Walking a three-helix minibinder through rounds of mutation against CMRF35-like molecule 8

The target here is CMRF35-like molecule 8, in a version from Laurasiatheria, and the sequence used may be only one domain of it. The binder is a 67-residue minibinder made of three helices. Both chains are numbered sequentially from the first residue shown.

Target sequence: MTQQDRASWLPSALALLLLWAPGSWSLSGPRTVTGTVGGSLSVQCQYEEEFTGHVKYWYSDLHKKIVETTKSKREVRRGRVSIRDDPANLTFTVTLDSLTEEDDGTYMCGIDKWGPDPTFQVKVSVFP

Starting binder sequence: SEEERERREQERLERHARTFEEIAERPRPEAAEALRALLEEMRAQEMNPAERFLVFRVEKQLEKAEQ

Predicted complex (target, then binder):
């Protein structure tokens, strides 16, 4: 069994991350995801524990709020798009099925709260 | 020029975003009237995609303030 050489730098990296990520790191995910026409893609966004009970949503300028969770339903589908919240892992996942070129665009994952929402921009690229 | 237009649009977005953040510090009963006024002001002009996303977020806040 090979021990990895991570122990010497890991504490420093963790300390730096803990020191300067308050509030501004409420919601994160991939900056860009790619897929092919006819295929599927998924976008996983990570959130902080305080948001486990909040509604999560997927948005674009063209379609506005495409899909969102509810307080009672952690998995919701609207057409080719579904959203699933996984509070045990502090993530939610949006899946786009049967991709077309029209799905290419800029989207937001977001969390609905009082005050300005945590959001994260995701560029979706679809290739023939 | 296009650079001047983009600068004016960015400044407008930032002004409205700051106004939204200030309103969110108010108690919920007082926030609703201010949110409606902000929406009316924003909707009175053509909006770019970033401004439309701000409107979406302001609308969600208004729904909560009115519950």
């Amino acid at each position: 069994m090979t021990q990895q050489d991570r122990a010497s730098w890991l504490p420093s990296a963790l300390a730096l991350l803990l020191l300067w990520a308050p509030g501004s790191w409420s919601l994160s995910g991939p900056r860009t995801v790619t897929g092919t026409v006819g295929g599927s893609l998924s976008v996983q966004c990570q959130y902080e524990e305080e948001f486990t009970g909040h509604v999560k949503y997927w948005y674009s300028d063209l379609h506005k709020k495409i899909v969102e969770t509810t307080k009672s339903k952690r998995e919701v589908r609207r057409g080719r798009v579904s959203i699933r919240d996984d509070p045990a892992n502090l993530t939610f996942t949006v899946t786009l099925d049967s991709l077309t070129e029209e799905d290419d665009g800029t989207y937001m994952c977001g969390i609905d709260k009082w005050g300005p929402d945590p959001t994260f921009q995701v560029k979706v690229s679809v290739f023939p | 020029s296009e650079e001047e237009r983009e600068r004016r649009e960015q400044e407008r977005l930032e002004r409205h975003a700051r106004t939204f953040e200030e309103i969110a510090e108010r108690p919920r009963p007082e926030a609703a009237e201010a949110l409606r006024a902000l929406l009316e002001e924003m909707r009175a002009q053509e909006m770019n995609p970033a401004e439309r996303f701000l409107v979406f977020r302001v609308e969600k806040q208004l729904e909560k303030a009115e519950q």

Every effect reported below rests on how a structure prediction model scored the interface. The structures are computed too, nothing was measured, and whether any of these designs really binds is unknown.

The starting design sits against two neighbouring parts of the target. One is a loop running from D112 to D117, with W114 in the middle. The binder's helix 1 reaches it through F20, which rests on target P116, and A24, whose backbone hydrogen-bonds to W114. R28 and A31 on helix 2 also lie against W114, as do Q61, K64 and A65 on helix 3. The other part is a strand surface containing Y57, Y59, M108 and T119. Binder F53 and F56, both on helix 3, cover it. Charge frames the site: binder R52 pairs with target D61, and binder K60 and K64 pair with target D112. Each round below starts from the running best, meaning the best design so far.

Round 1 was the mutation A24D on helix 1. It is predicted to weaken binding greatly, so the starting design stayed the running best. A24 is a small residue whose backbone hydrogen-bonds to target W114. With aspartate there, the model no longer settled on a dependable interface. A likely reason is that a larger, charged side chain suits this spot beside an aromatic ring poorly.

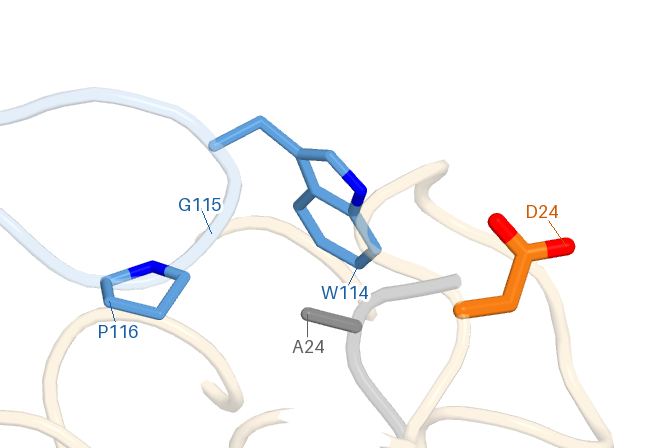
A24D laid onto the earlier design's pose, with the old side chain in gray, the new one in orange and target residues W114, G115 and P116 in blue. Only one of the repeated predictions is pictured each time, with dashes for its possible hydrogen bonds; the description keeps to bonds found in a majority of the models.

Round 2 was F20L, also on helix 1. Computed binding went up, and F20L became part of the running best. F20 had been resting on target P116, while the new leucine showed no lasting contact of its own. Elsewhere, the Q61 side chain gained a hydrogen bond to the backbone of target K113, and K60 lost its contact with target Y57. These changes don't clearly account for the gain, though leucine does keep the position nonpolar.

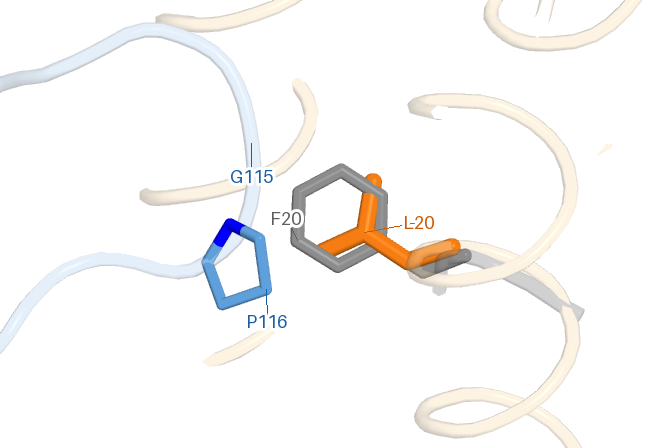
F20L, shown with target residues G115 and P116.

Round 3 was R57Y on helix 3. The variant ranked far lower than the running best, which was kept. R57 had only light contact with target Y57, P116 and D117, and the tyrosine variant gave no interface the model could place reliably. Such slight contacts don't explain so large a drop, and the cause is best left open.

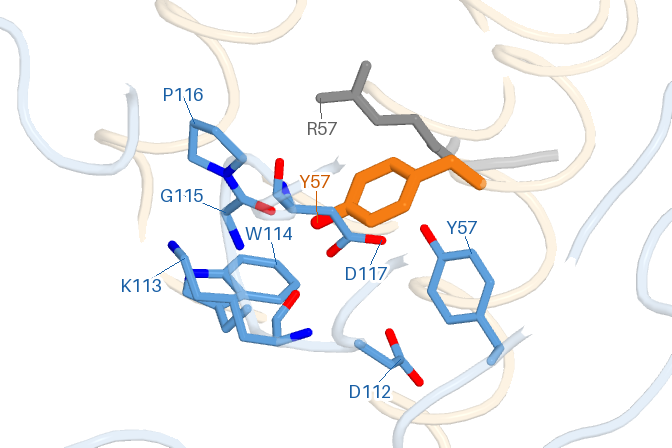
R57Y laid onto the earlier design's pose, with target residues Y57, D112, K113, W114, G115, P116 and D117.

Round 4 was F56W, one helical turn from F53. It scored above the running best and replaced it. F56 had covered target Y57, Y59 and K65. W56 stayed on the two tyrosines and touched I66 instead of K65. Nearby, binder R57 picked up a hydrogen bond to target Y57 and a salt bridge with D112, while K60 gave up its own salt bridge with D112. A plausible reading is that the larger aromatic side chain suits a surface built around two tyrosines.

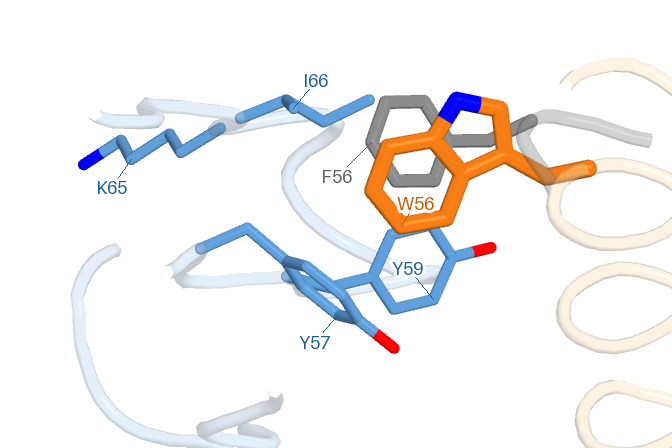
F56W, shown with target residues Y57, Y59, K65 and I66.

Round 5 was E21K on helix 1, a reversal of charge. Computed binding was essentially unchanged, and the running best was kept. Both the glutamate and the lysine lay against target P116, although the binder's pose shifted somewhat. Since proline carries no charge, the sign of the charge here probably matters little.

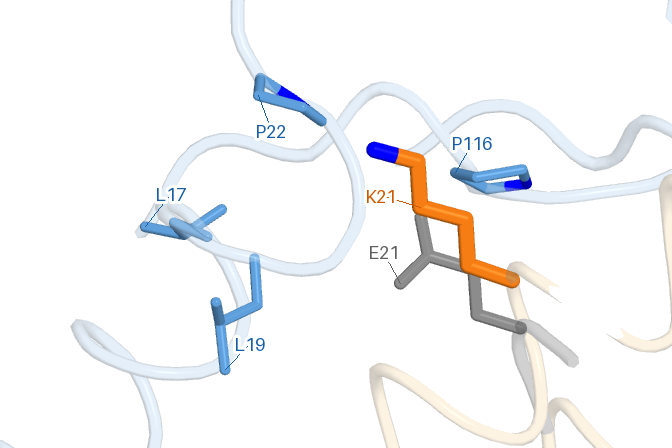
E21K, shown with target residues L17, L19, P22 and P116.

Round 6 was F53V on helix 3. It is predicted to bind much more weakly, and the running best stood. F53 had been in contact with four target residues, Y57, Y59, M108 and T119, and with valine the predicted interface was no longer reliable. Valine is nonpolar too, so the likely loss is the size and aromatic character of phenylalanine.

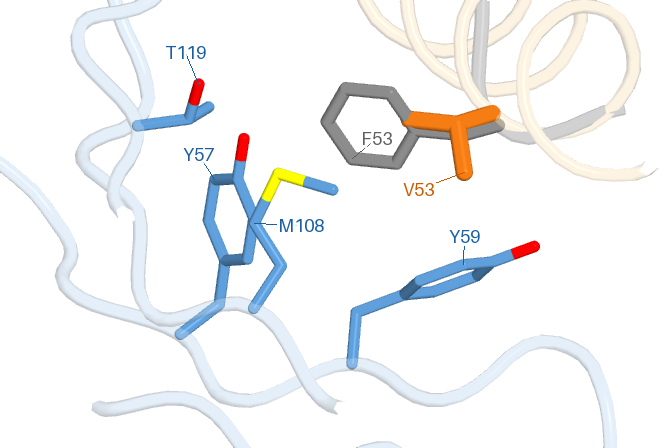
F53V laid onto the earlier design's pose, with target residues Y57, Y59, M108 and T119.

Round 7 combined E14D, R28K and R57P. Together they scored far below the running best, which did not change. E14 had no lasting target contact and R28 lay against target W114. R57 was hydrogen-bonded to target Y57 and salt-bridged to D112 and D117. None of these contacts could be read with any confidence in the variant. Proline tends to disrupt a helix when placed inside one, so R57P is a reasonable suspect, but the three mutations were never separated.

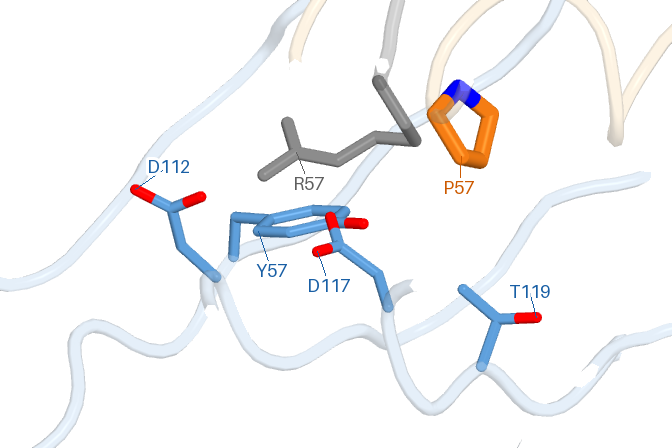
The R57P position, shown with target residues Y57, D112, D117 and T119.

Round 8 was Q61W on helix 3. Computed binding went down, and the running best was retained. W61 kept the hydrogen bonds to the backbones of target K113 and G115, stayed against W114 and G115, and added P116. However, the pose shifted, E21 came off P116 and A24 came off W114. The bulk of tryptophan may have been accommodated at the expense of its neighbours on helix 1.

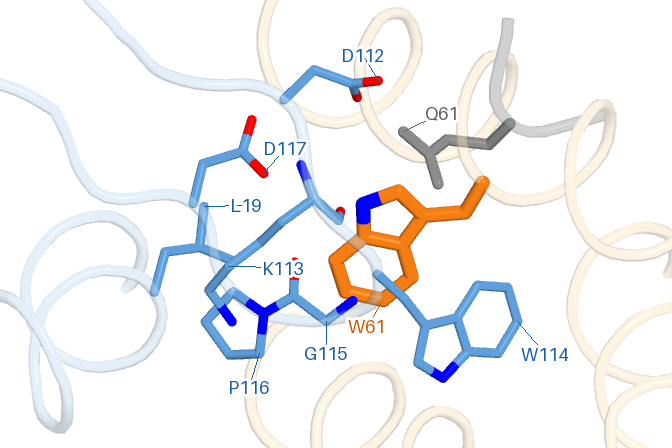
Q61W, shown with target residues L19, D112, K113, W114, G115, P116 and D117.

Round 9 was R52G, at the edge of helix 3's contact surface. It is predicted to weaken binding, and the design before it remained the running best. R52 had formed a salt bridge with target D61 while sitting near the like-charged K64 of the target. G52 made only slight contact with target Y59. The backbone of F53 gained a hydrogen bond to Y59, but R57 lost its hydrogen bond to target Y57. The missing charge pair with D61 is the simplest explanation.

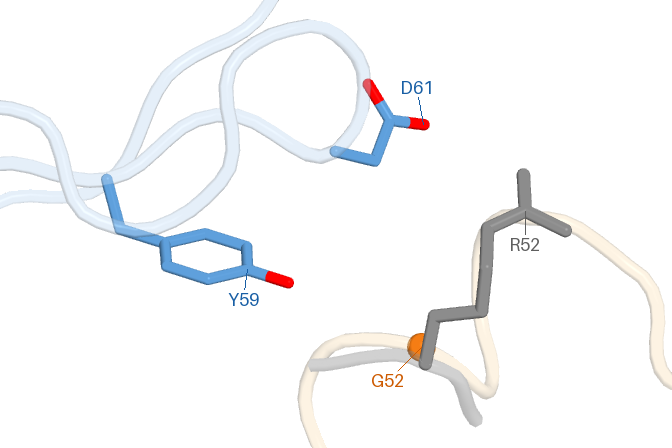
R52G, shown with target residues Y59 and D61.

Round 10 combined Q10I, P49K and K60Y. The trio ranked far lower than the running best, which was kept. Q10 had no lasting target contact, P49 lay against target D61, and K60 was salt-bridged to target E68. The model could not place the changed interface dependably. K60Y removes a positive charge that faced an acidic residue, which may have contributed, but the round can't assign blame to any one mutation.

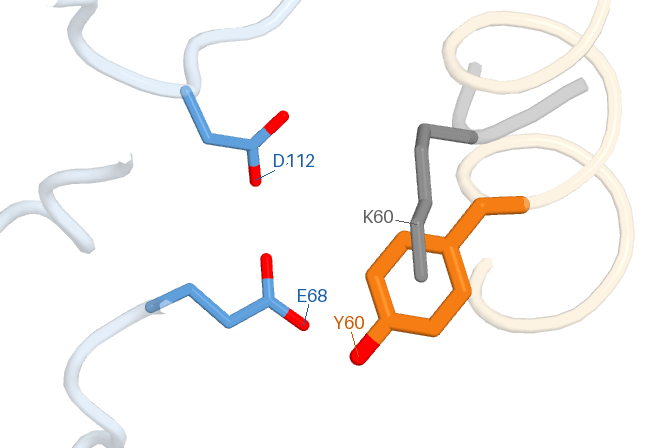
The K60Y position laid onto the earlier design's pose, with target residues E68 and D112.

Round 11 was A31W on helix 2. It is predicted to bind far more weakly, leaving the running best in place. The new tryptophan still lay against target W114, just as the alanine had. But R28 and A65 both lost their contacts with W114, and R57 lost its hydrogen bond to target Y57. It seems the rigid, bulky ring took over space on W114 that its neighbours had shared.

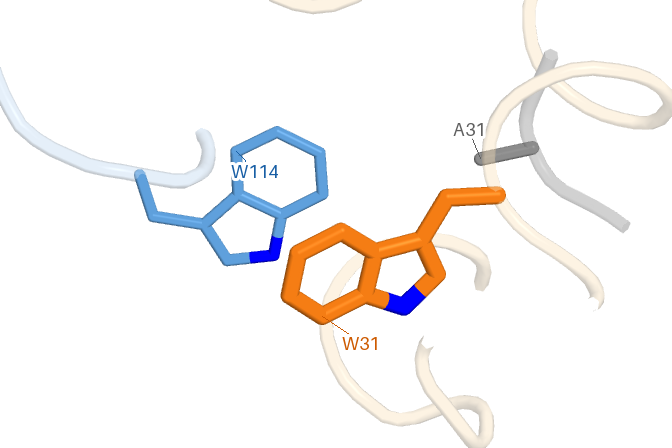
A31W, shown with target residue W114.

Round 12 was Q61N, a shortening of the side chain by one carbon. It is predicted to strengthen binding by a large margin, and it became the running best. N61 stayed against target W114 and G115 and kept the hydrogen bond to the backbone of G115, but gave up the one to K113. Counting hydrogen bonds therefore doesn't explain the gain. Taken with Q61W, the pattern suggests that a compact polar side chain suits this position.

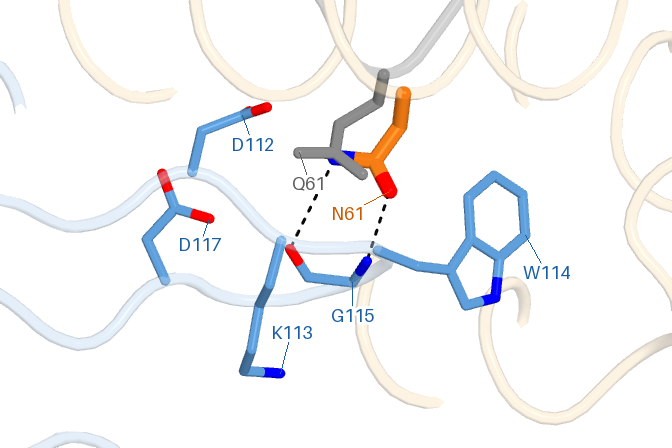
Q61N, shown with target residues D112, K113, W114, G115 and D117.

Round 13 combined E21A, A31R and R57Q. Computed binding went up, and all three mutations were carried into the running best. A21 still touched target P116 and R31 still lay against W114. Q57 lost the salt bridges with D112 and D117, but its side chain hydrogen-bonded to the backbone of D117. The pose shifted, K60 formed salt bridges with D112 and D117, and the K64 side chain hydrogen-bonded to the backbone of K113. R28 and L35 came away from W114. K60 may have made up for the charge lost at position 57, though the gain belongs to the set and not to any one member.

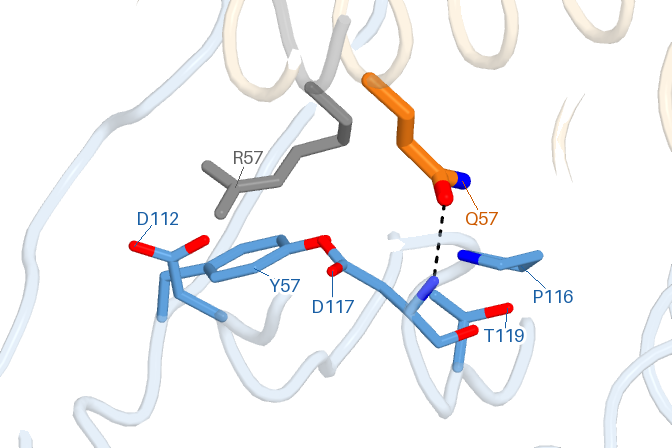
The R57Q position, shown with target residues Y57, D112, P116, D117 and T119.

Round 14 combined F53T, Q57M and K64V. The triple scored far below the running best, which went unchanged. It altered the aromatic residue on target Y57, Y59, M108 and T119, the side chain hydrogen-bonded to the backbone of D117, and the lysine that bridged D112 and lay against W114. No trustworthy interface was predicted. Replacing a large aromatic and a paired lysine at once plausibly costs a good deal, but the individual shares are unknown.

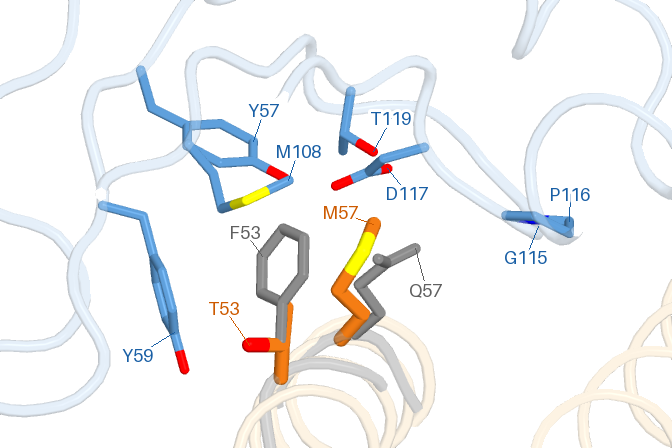
The Q57M and F53T positions laid onto the earlier design's pose, with target residues Y57, Y59, M108, G115, P116, D117 and T119.

Round 15 combined A24L, Q57E and A65R. The set is predicted to weaken binding severely, so the running best held. A24 and A65 are small residues against target W114, and both became much larger. Q57E put a negative charge beside target D117, where repulsion would be expected. The model offered no interface worth interpreting, and the three effects can't be told apart.

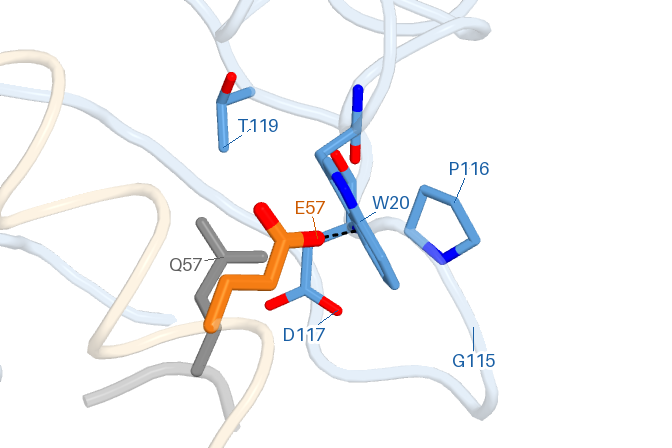
The Q57E position, shown with target residues W20, G115, P116, D117 and T119.

Round 16 was L20K on helix 1. Computed binding went down sharply, and the running best was kept. By this stage L20 was lying against target G115 and P116. The lysine held no lasting target contact, the pose shifted, and the backbone hydrogen bond from A24 to W114 was lost. A charged side chain probably makes a poor substitute for a nonpolar one beside proline.

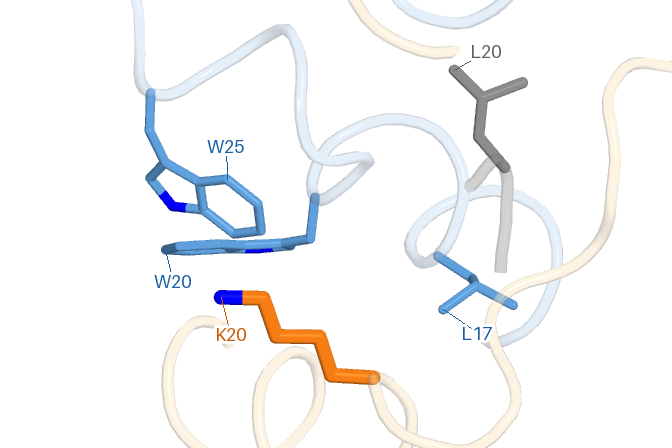
L20K, with the old binder laid onto the new pose and target residues L17, W20 and W25.

Round 17 combined R31Y, P49Y and A65I. It ranked far lower than the running best, which stayed put. Y49 reached target D61, T106 and M108, more than P49 had touched, and I65 remained against W114. Y31, however, had only slight contact with W114, and the shifted pose pulled L20 and A21 off P116. The lost helix 1 contacts fit the drop, but which mutation caused them is unclear.

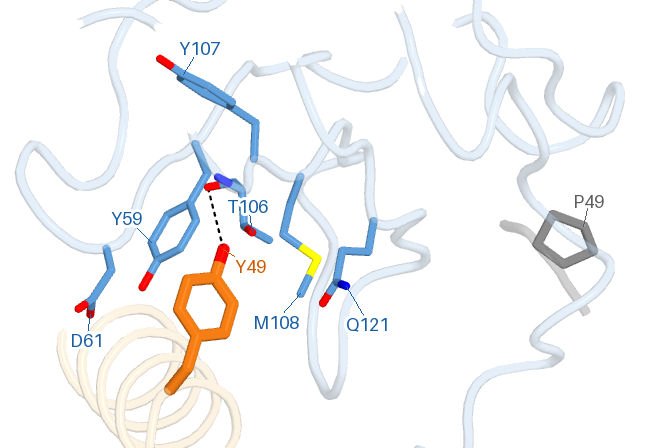
The P49Y position, with the old binder laid onto the new pose and target residues Y59, D61, T106, Y107, M108 and Q121.

Round 18 was A17R on helix 1. It scored about level with the running best, which was not replaced. A17 had touched target P116 only lightly, whereas R17 lay against it and its side chain hydrogen-bonded to the backbone of D117. Those extra contacts brought no clear computed benefit, perhaps because they sit at the edge of the interface.

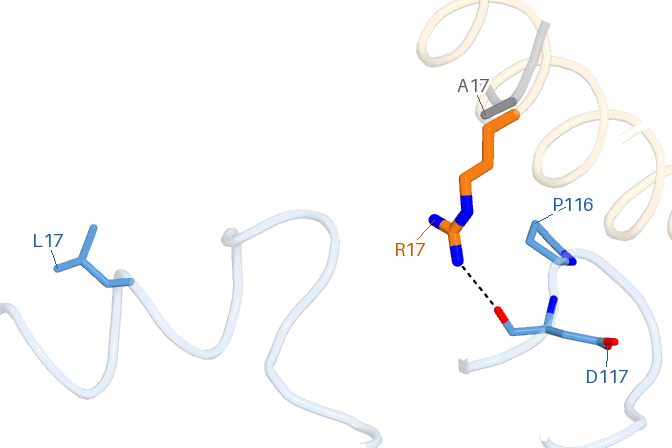
A17R, shown with target residues L17, P116 and D117.

The overall best is therefore the design from round 13, which carries F20L, E21A, A31R, F56W, R57Q and Q61N. It is predicted to bind far more tightly than the starting design.

Final binder sequence: SEEERERREQERLERHARTLAEIAERPRPERAEALRALLEEMRAQEMNPAERFLVWQVEKNLEKAEQ

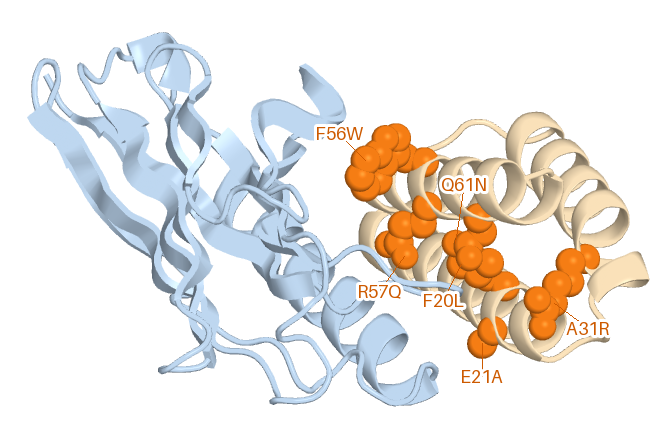
The whole final complex, with the target in pale blue, the binder in pale orange and the side chains that differ from the start as orange spheres.

What does this target want from a binder? On the strand surface of Y57, Y59, M108 and T119, the predictions favor large aromatic side chains. Binder position 53 should stay phenylalanine: valine alone was heavily penalized, and threonine failed as part of a set. Position 56 did better with tryptophan than with phenylalanine.

Around target W114, the predictions favor a close fit over bulk. Position 61 wants a compact polar side chain, with asparagine ahead of glutamine and glutamine ahead of tryptophan. Position 24 is best left as alanine, since aspartate failed alone and leucine failed in company. Position 65 also looks best small, though its larger replacements were only tried in sets. Position 31 did not tolerate tryptophan, while arginine was accepted within a winning set.

Beside target P116, position 20 wants a nonpolar side chain, with leucine ahead of phenylalanine and lysine strongly disfavored. Position 21 is forgiving.

For charge, keep R52 opposite target D61, where losing it carried a predicted cost. K60 and K64 are worth keeping near D112 on the strength of their contacts, although their replacements were only tested alongside other mutations. At position 57, glutamine belongs to the best design, tyrosine was strongly disfavored, and proline and glutamate are best avoided, with the caution that both were tried only in combination.

Finally, a new contact is not a gain in itself. Q61W, P49Y and A17R all added some, and none of the variants carrying them ranked above the running best.